Student: The target is an ApaG domain-containing protein from Mesangiospermae.

Target sequence: MRSQKYAMLKQQLAVAAQFEDYKEAAKLRDSLRFEDAAKYRDELKILAPHSLLKCSSDATTLGIRVQVRSVYIESRSQPLKGQFFFAYRIRITNSSQRPVQLLKRHWIVTDGNGRTENIWGVGVVGEQPVIFPKTGFEYSSACPLSTPNGRMEGDFEMKHIDKAGSSTFNVAFAPFSLSILGDDNDVLL

Starting minibinder: MSIIQIGVSPPLRTEDGTYIINVSVTKGGRERHYRLRVPADEDMEAVEDEILLDVMAYFTDLEQQ

Backbone model:
């Protein structure tokens, strides 16, 4: 069942992006990189004695809670080529009494060398969701870094929709790490 | 040297029993959207994760060519 579903998904992606030849090459490349990834992990443990930020964040602004969790995707990364893939799950919960609409996002990505990139976008995943009291909206995202660690921060611009002409406000998510070590800080000597 | 950001929506059920998953790809201030039609599955979160990772790998590899 999963294999059949996975094959159909890949066909749809191939129509959008010509994905087939790349998949076979990437699969071989990933299996050959496993031993090199382990070496990188050991070096990072020595050089990063304590992660200053968790690979998760949880912040609330005006009753709007934003939770984020990041994970390193070892199977798709190529450390020897400076390619480190991170995925993150965003969960927005409206614990206020008023409905809100997510209008814009702003992400600030900082790599392990301190270089910063800004990402601006309208909505998330092609939507500007309305989030009613006691409901939420959840989605997944990913980005690559050229370093084995980094961090993300930013905010969503929202508005209350229960009154015409309401001004916008920002809902920050607390800074969080992107790290091939995850939250396992106690492995540092 | 623009960073790439991929986003994957929750699955939206259609009338024919399939799901639509929206994918966004953001790079250099530009954003593109794709709509993927997928069959129903008991573990739609696993399907979302597979899409996210495949799309990220594809567009990152294009950048390195």
């Amino acid at each position: 069942m999963r294999s059949q579903k996975y094959a159909m998904l890949k066909q749809q992606l191939a129509v959008a992006a010509q994905f087939e030849d790349y998949k076979e090459a990437a699969k071989l490349r990933d299996s050959l990189r496993f031993e090199d990834a382990a070496k990188y992990r050991d070096e990072l443990k020595i050089l990063a004695p304590h992660s200053l930020l968790k690979c998760s964040s949880d912040a609330t602004t005006l009753g709007i809670r934003v939770q984020v969790r990041s994970v390193y995707i070892e199977s798709r990364s190529q450390p020897l080529k400076g390619q480190f893939f991170f995925a993150y799950r965003i969960r927005i919960t409206n614990s206020s009494q008023r409905p809100v609409q997510l209008l814009k996002r702003h992400w600030i990505v900082t790599d392990g060398n301190g270089r910063t990139e800004n990402i601006w976008g309208v909505g998330v995943v092609g939507e500007q969701p309305v989030i009613f009291p006691k409901t939420g909206f959840e989605y997944s995202s990913a980005c690559p870094l050229s370093t084995p660690n980094g961090r993300m921060e930013g905010d969503f611009e929202m508005k209350h929709i229960d009154k015409a002409g309401s001004s916008t406000f920002n809902v920050a998510f607390a800074p969080f790490s992107l790290s091939i070590l995850g939250d396992d800080n106690d492995v540092l000597l | 040297m623009s960073i790439i950001q991929i986003g994957v929506s929750p699955p939206l059920r259609t009338e024919d029993g399939t799901y639509i998953i929206n994918v966004s790809v953001t790079k250099g201030g530009r954003e593109r959207h794709y709509r993927l039609r997928v069959p129903a599955d008991e573990d739609m979160e696993a399907v979302e994760d597979e899409i996210l990772l495949d799309v990220m790998a594809y567009f990152t590899d294009l950048e390195q060519q």

Tutor: Every structure and binding outcome we discuss is predicted by a model, not measured.

Student: Would ordering I6E, Y34F and L36V together give me a better binder?

Tutor: No, a worse one is predicted. Binder Glu6 keeps isoleucine's backbone hydrogen bonds to target Ser141 and Ala142, while positions 34 and 36 make no steady contact before or after. The pose shifts, but the contacts don't explain the loss.

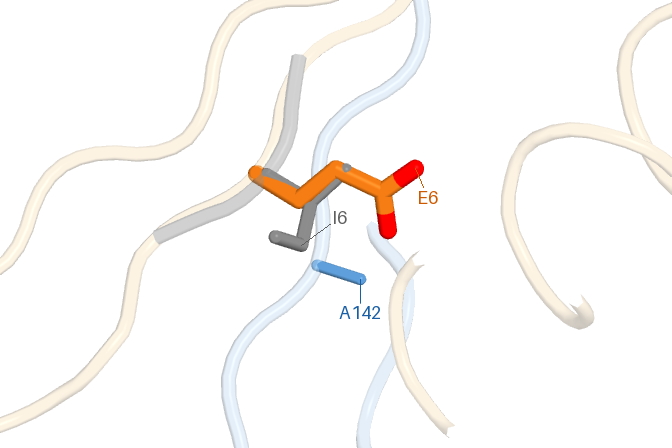
I6E beside target Ala142, with the old side chain gray, the new one orange and the target blue. Here and below, any dashes link polar atoms that lie close in one sampled model; the text counts only contacts that most of the models share.

Student: Would swapping the incumbent for the E31L, E48Y, L52E mutant improve our hit?

Tutor: No, expect a large setback. Binder positions 31 and 48 lose their salt bridges to target Arg105 and Arg89. Binder Leu52 lies against target Ser140, Ser141 and Ala142, whereas glutamate only grazes Arg76. Burying a charge there is probably costly, though any of these mutations could contribute.

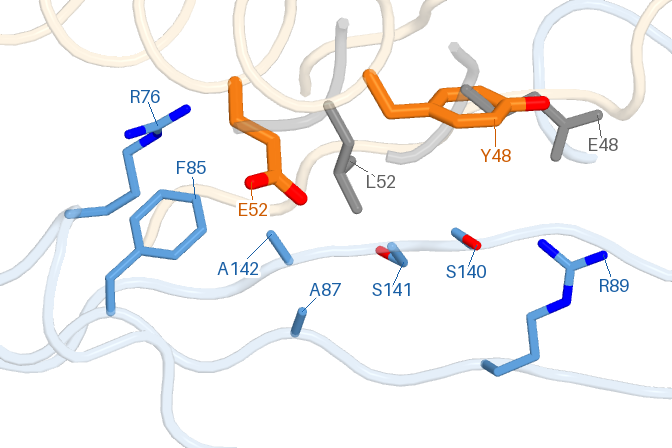
L52E and E48Y with target Arg76, Arg89 and Ser140 to Ala142.

Student: What's L36M likely to do to binding?

Tutor: Likely nothing. Binder Met36 reaches target Leu13, where leucine has no steady partner, but the contact brings no predicted gain.

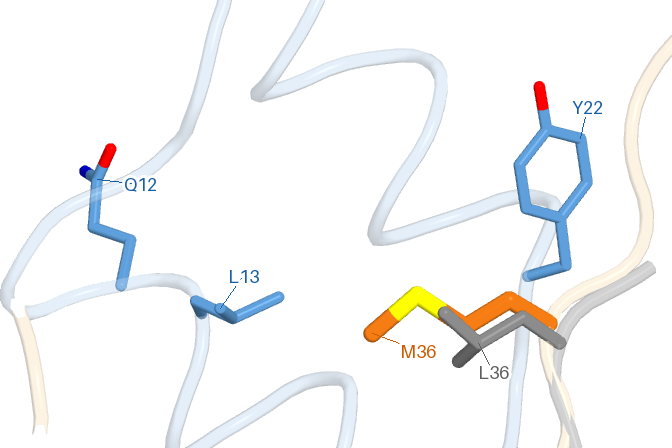
L36M near target Gln12, Leu13 and Tyr22.

Student: Would I3Q give me a better binder?

Tutor: No, an equivalent one in the model. Like isoleucine, binder Gln3 rests against target Val109, Glu117 and Ile119. It trades contact with target Cys143 for a hydrogen bond to Pro144's backbone, so this loop position apparently needn't be hydrophobic.

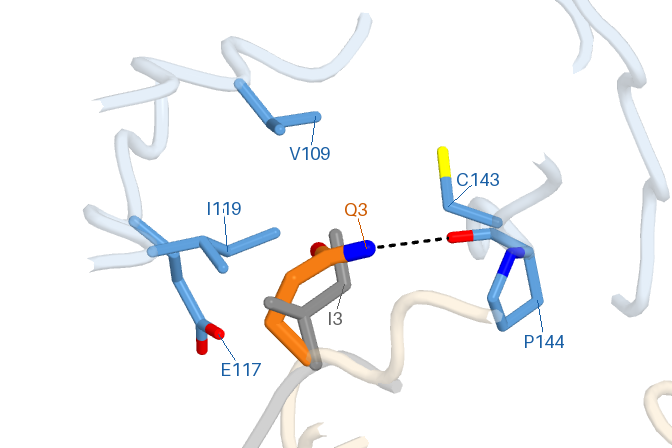
I3Q among target Val109, Glu117, Ile119, Cys143 and Pro144.

Student: Would switching to Y58Q improve our hit?

Tutor: No, it's predicted to be a lateral change. The pose moves, but neither side chain at this binder helix position steadily engages the target.

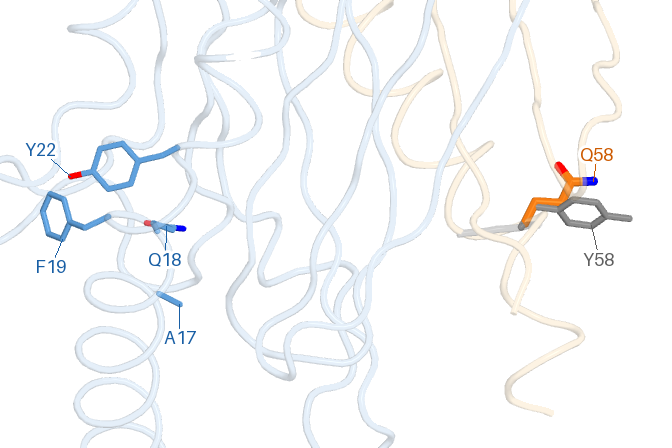
Y58Q near target Phe19 and Tyr22.

Student: What are I6K, V8L and R37K likely to do together?

Tutor: Likely diminish binding greatly. In the incumbent, binder Ile6 and Val8 pair backbone to backbone with target Ala142 and Ser140, while binder Arg37 has no lasting contact. The mutant can't be placed reliably. Disturbed strand pairing is plausible, but no single mutation can be blamed.

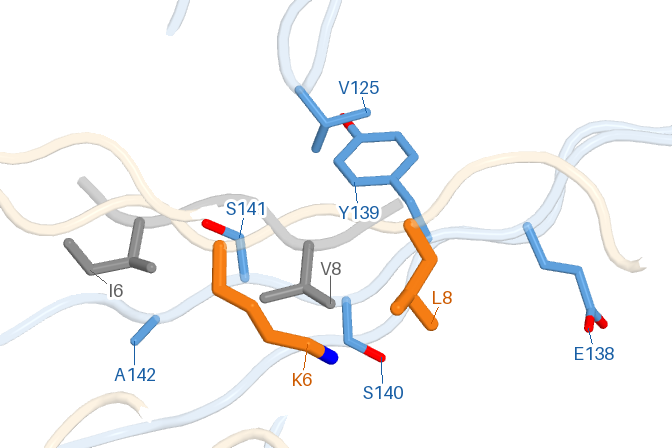
I6K and V8L alongside target Val125 and Glu138 to Ala142.

Student: Would ordering I3R, I51V and M56A get me a better binder?

Tutor: No, the prediction is a worse one. Binder Arg3 gains a salt bridge to target Glu117 but loses Ile119, and binder position 51 stays out of contact. Binder Met56 spans target Phe85, Ala142, Cys143 and Pro144, whereas alanine reaches only Phe85. Uncovering that hydrophobic patch may outweigh the new charge pair.

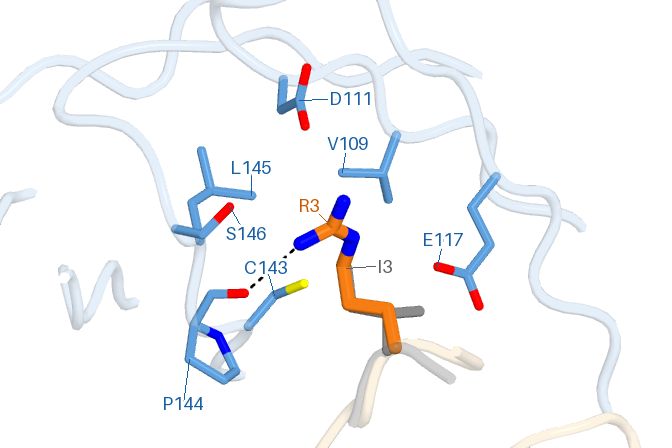
I3R with target Val109, Glu117 and Cys143 to Leu145.

Student: Would the M1A mutant improve on the incumbent?

Tutor: No, expect a sideways move. The binder's first residue only brushes target Glu117 either way, so there seems little to lose.

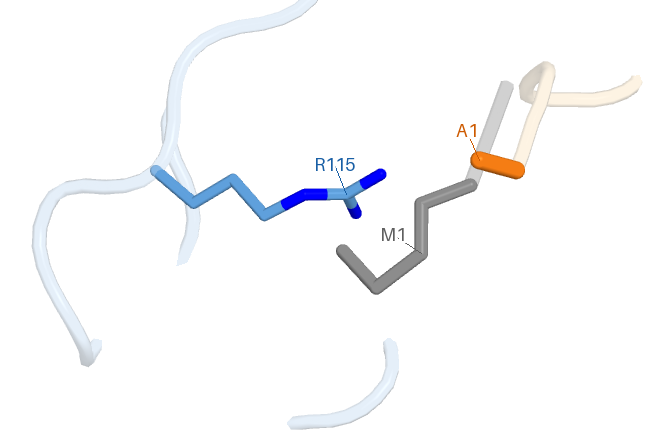
M1A near target Arg115.

Student: How is S24M likely to affect binding?

Tutor: It's predicted to stay about level. Binder Met24 keeps serine's contact with target Val125 and extends to Arg105. The pose shifts too, and the longer reach earns no evident advantage.

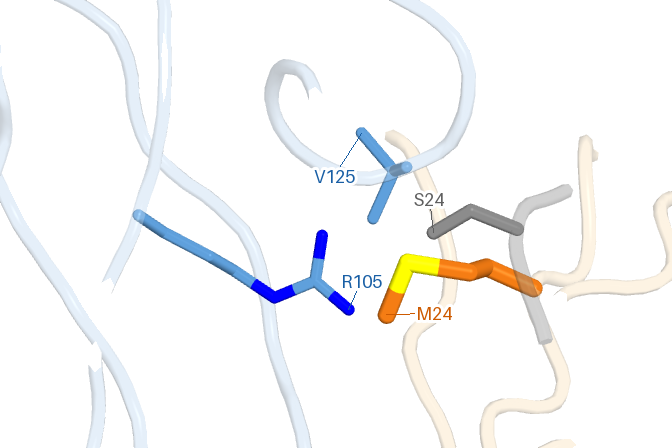
S24M beside target Arg105 and Val125.

Student: Would I6L, R37Y and M56I make a better binder?

Tutor: No, a worse one, as modelled. Binder Leu6 keeps the backbone bonds and leans on target Ala142, and binder Tyr37 gains a backbone hydrogen bond to target Gln12. But binder Ile56 exchanges methionine's contacts with target Cys143 and Pro144 for Arg76, and in the shifted pose binder Leu52 leaves target Ser141 and Ala142. The shorter, branched residue may seat the helix less well, though its effect isn't isolated.

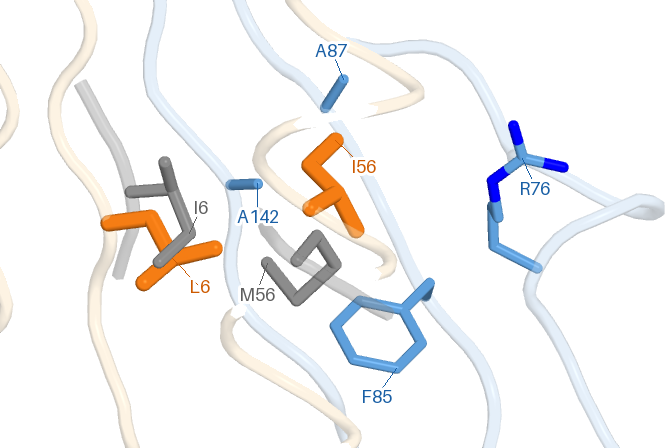
M56I and I6L with target Arg76, Phe85 and Ala142, the old binder overlaid on the new pose.

Student: Would swapping in Q5G improve our hit?

Tutor: No, it's a large predicted setback. Binder Gln5 hydrogen-bonds to target Tyr88 and Arg105 and lies against Ile119; glycine merely skims Ala142. The pose shifts, and binder Ile3 loses target Val109 and Cys143. Glutamine's amide probably anchors this strand, and flexible glycine may also loosen it.

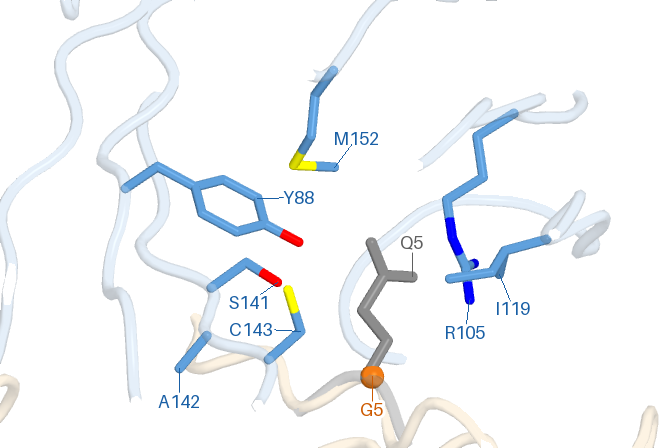
Q5G among target Tyr88, Arg105, Ile119 and Ala142.

Student: What's D43W likely to do?

Tutor: Likely nothing to binding. Neither residue in this binder loop holds the target steadily. As the pose moves, binder Gln5 gains target Trp107 and binder Glu48 loses its salt bridge to target Arg89, among other changes that may cancel out.

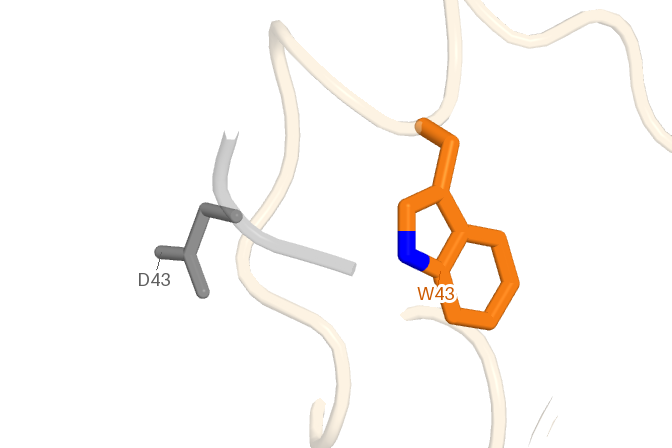
D43W, with the old binder overlaid on the new pose.

Student: Would ordering I6V give me a better binder than I have now?

Tutor: Yes, a better one is predicted, and it replaces the starting design as incumbent. Binder Val6 keeps the backbone bonds to target Ser141 and Ala142, and binder Thr26 gains contact with target Ile119. That contact also appears with the neutral I3Q, so it hardly explains the gain. Small, strand-favoring valine may simply fit better.

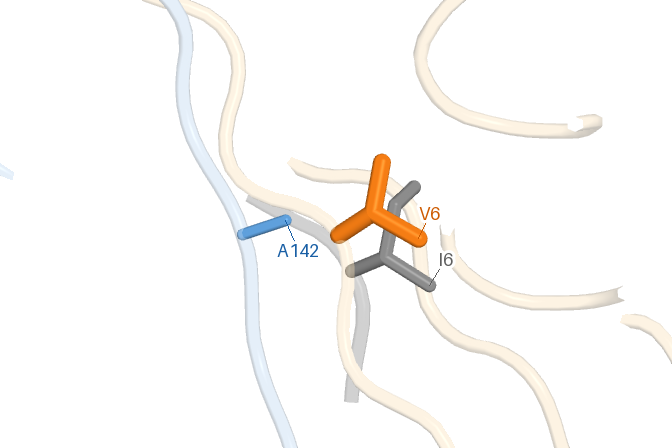
I6V beside target Ala142.

Student: Would adding P10V, E50S and L62Q improve this incumbent?

Tutor: No, the computed change is lateral. Binder position 10 moves from target Phe137 to Glu138. Binder Ser50 gives up glutamate's salt bridge to target Arg76 and most of its contact with Tyr22, while binder position 62 remains unengaged. Those lost contacts look dispensable in this combination.

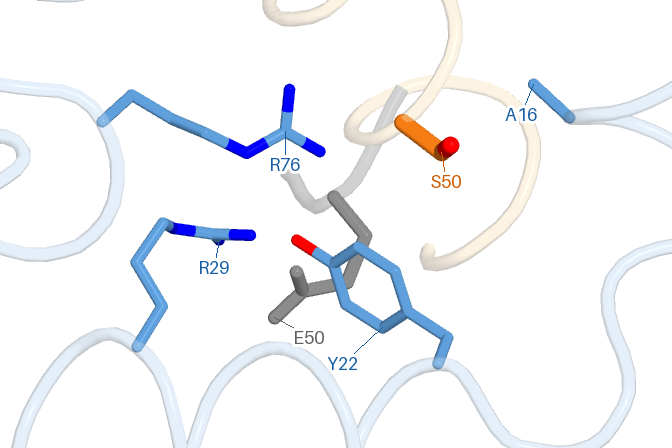
E50S near target Tyr22 and Arg76.

Student: What are G7A, L12R and E48R likely to do to binding?

Tutor: Likely enhance it, so this mutant becomes the incumbent. Binder Ala7 sets a methyl group against target Tyr139 and Ser141, where glycine offers little contact. Binder Arg12 forms a salt bridge with target Glu127 that leucine cannot. Binder Arg48 trades the salt bridge to target Arg89 for a hydrogen bond to Ser140, leaving like charges close together. Their separate contributions are unknown.

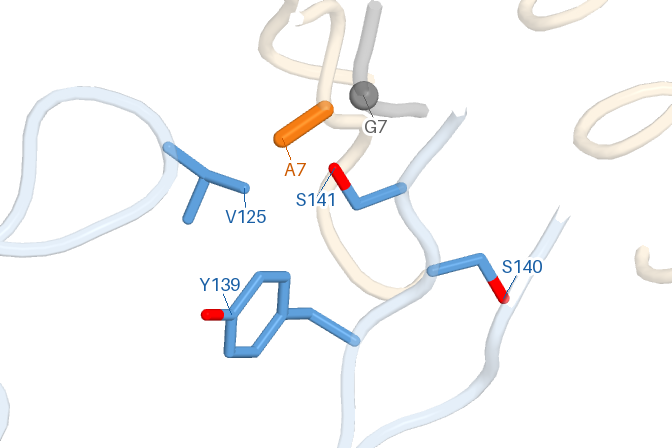
G7A with target Val125 and Tyr139 to Ser141.

Student: Would E42R, R48Q and A57T give me a better binder?

Tutor: No, expect an equivalent one. Binder position 42 has no steady contact either way. Binder Gln48 removes the like charge near target Arg89 but loses the bond to Ser140. Binder Thr57 exchanges alanine's contact with target Phe85 for a hydrogen bond to Arg76. These trades may balance.

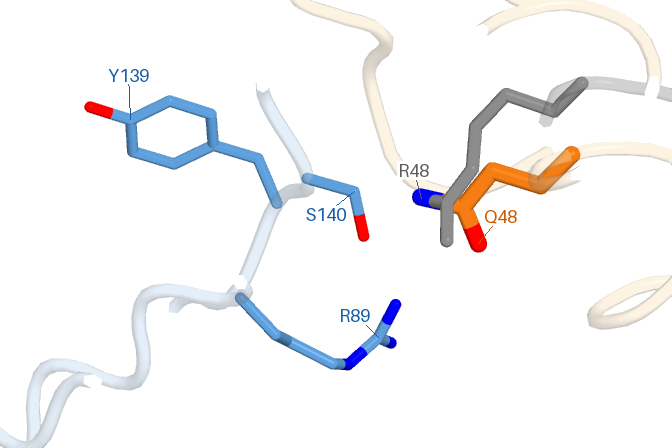
R48Q near target Arg89, Tyr139 and Ser140.

Student: Which design comes out best overall?

Tutor: The one carrying I6V, G7A, L12R and E48R. It is predicted to bind better than the start, with a confidently modelled interface.

Final sequence: MSIIQVAVSPPRRTEDGTYIINVSVTKGGRERHYRLRVPADEDMEAVRDEILLDVMAYFTDLEQQ

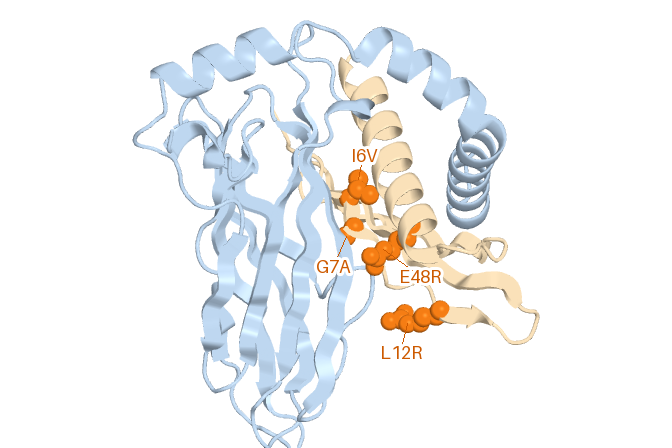
The final complex, with the target pale blue, the binder pale orange and the mutated side chains as orange spheres.

Student: So what does this target want from a binder?

Tutor: The predictions favor a binder strand paired through positions 6 and 8 with target Ser140 to Ala142. Single mutations give the clearest support to binder Gln5, whose amide bonds to target Tyr88 and Arg105, and to compact valine at 6. Binder Ala7, Arg12 and Arg48 are favored as a group, offering close packing, a positive charge facing target Glu127 and a hydrogen bond to Ser140.

On the binder's helix, they favor hydrophobic Leu52 over the target strand and long, flexible Met56 across target Phe85 and Pro144, although that evidence comes from combined mutations. Binder position 3 accepts isoleucine or glutamine.

They argue against glycine at binder position 5 and, less certainly, against charges at 6 or 52 and shorter side chains at 56. Extra contacts alone, as with methionine at 24 or 36, bring no predicted benefit.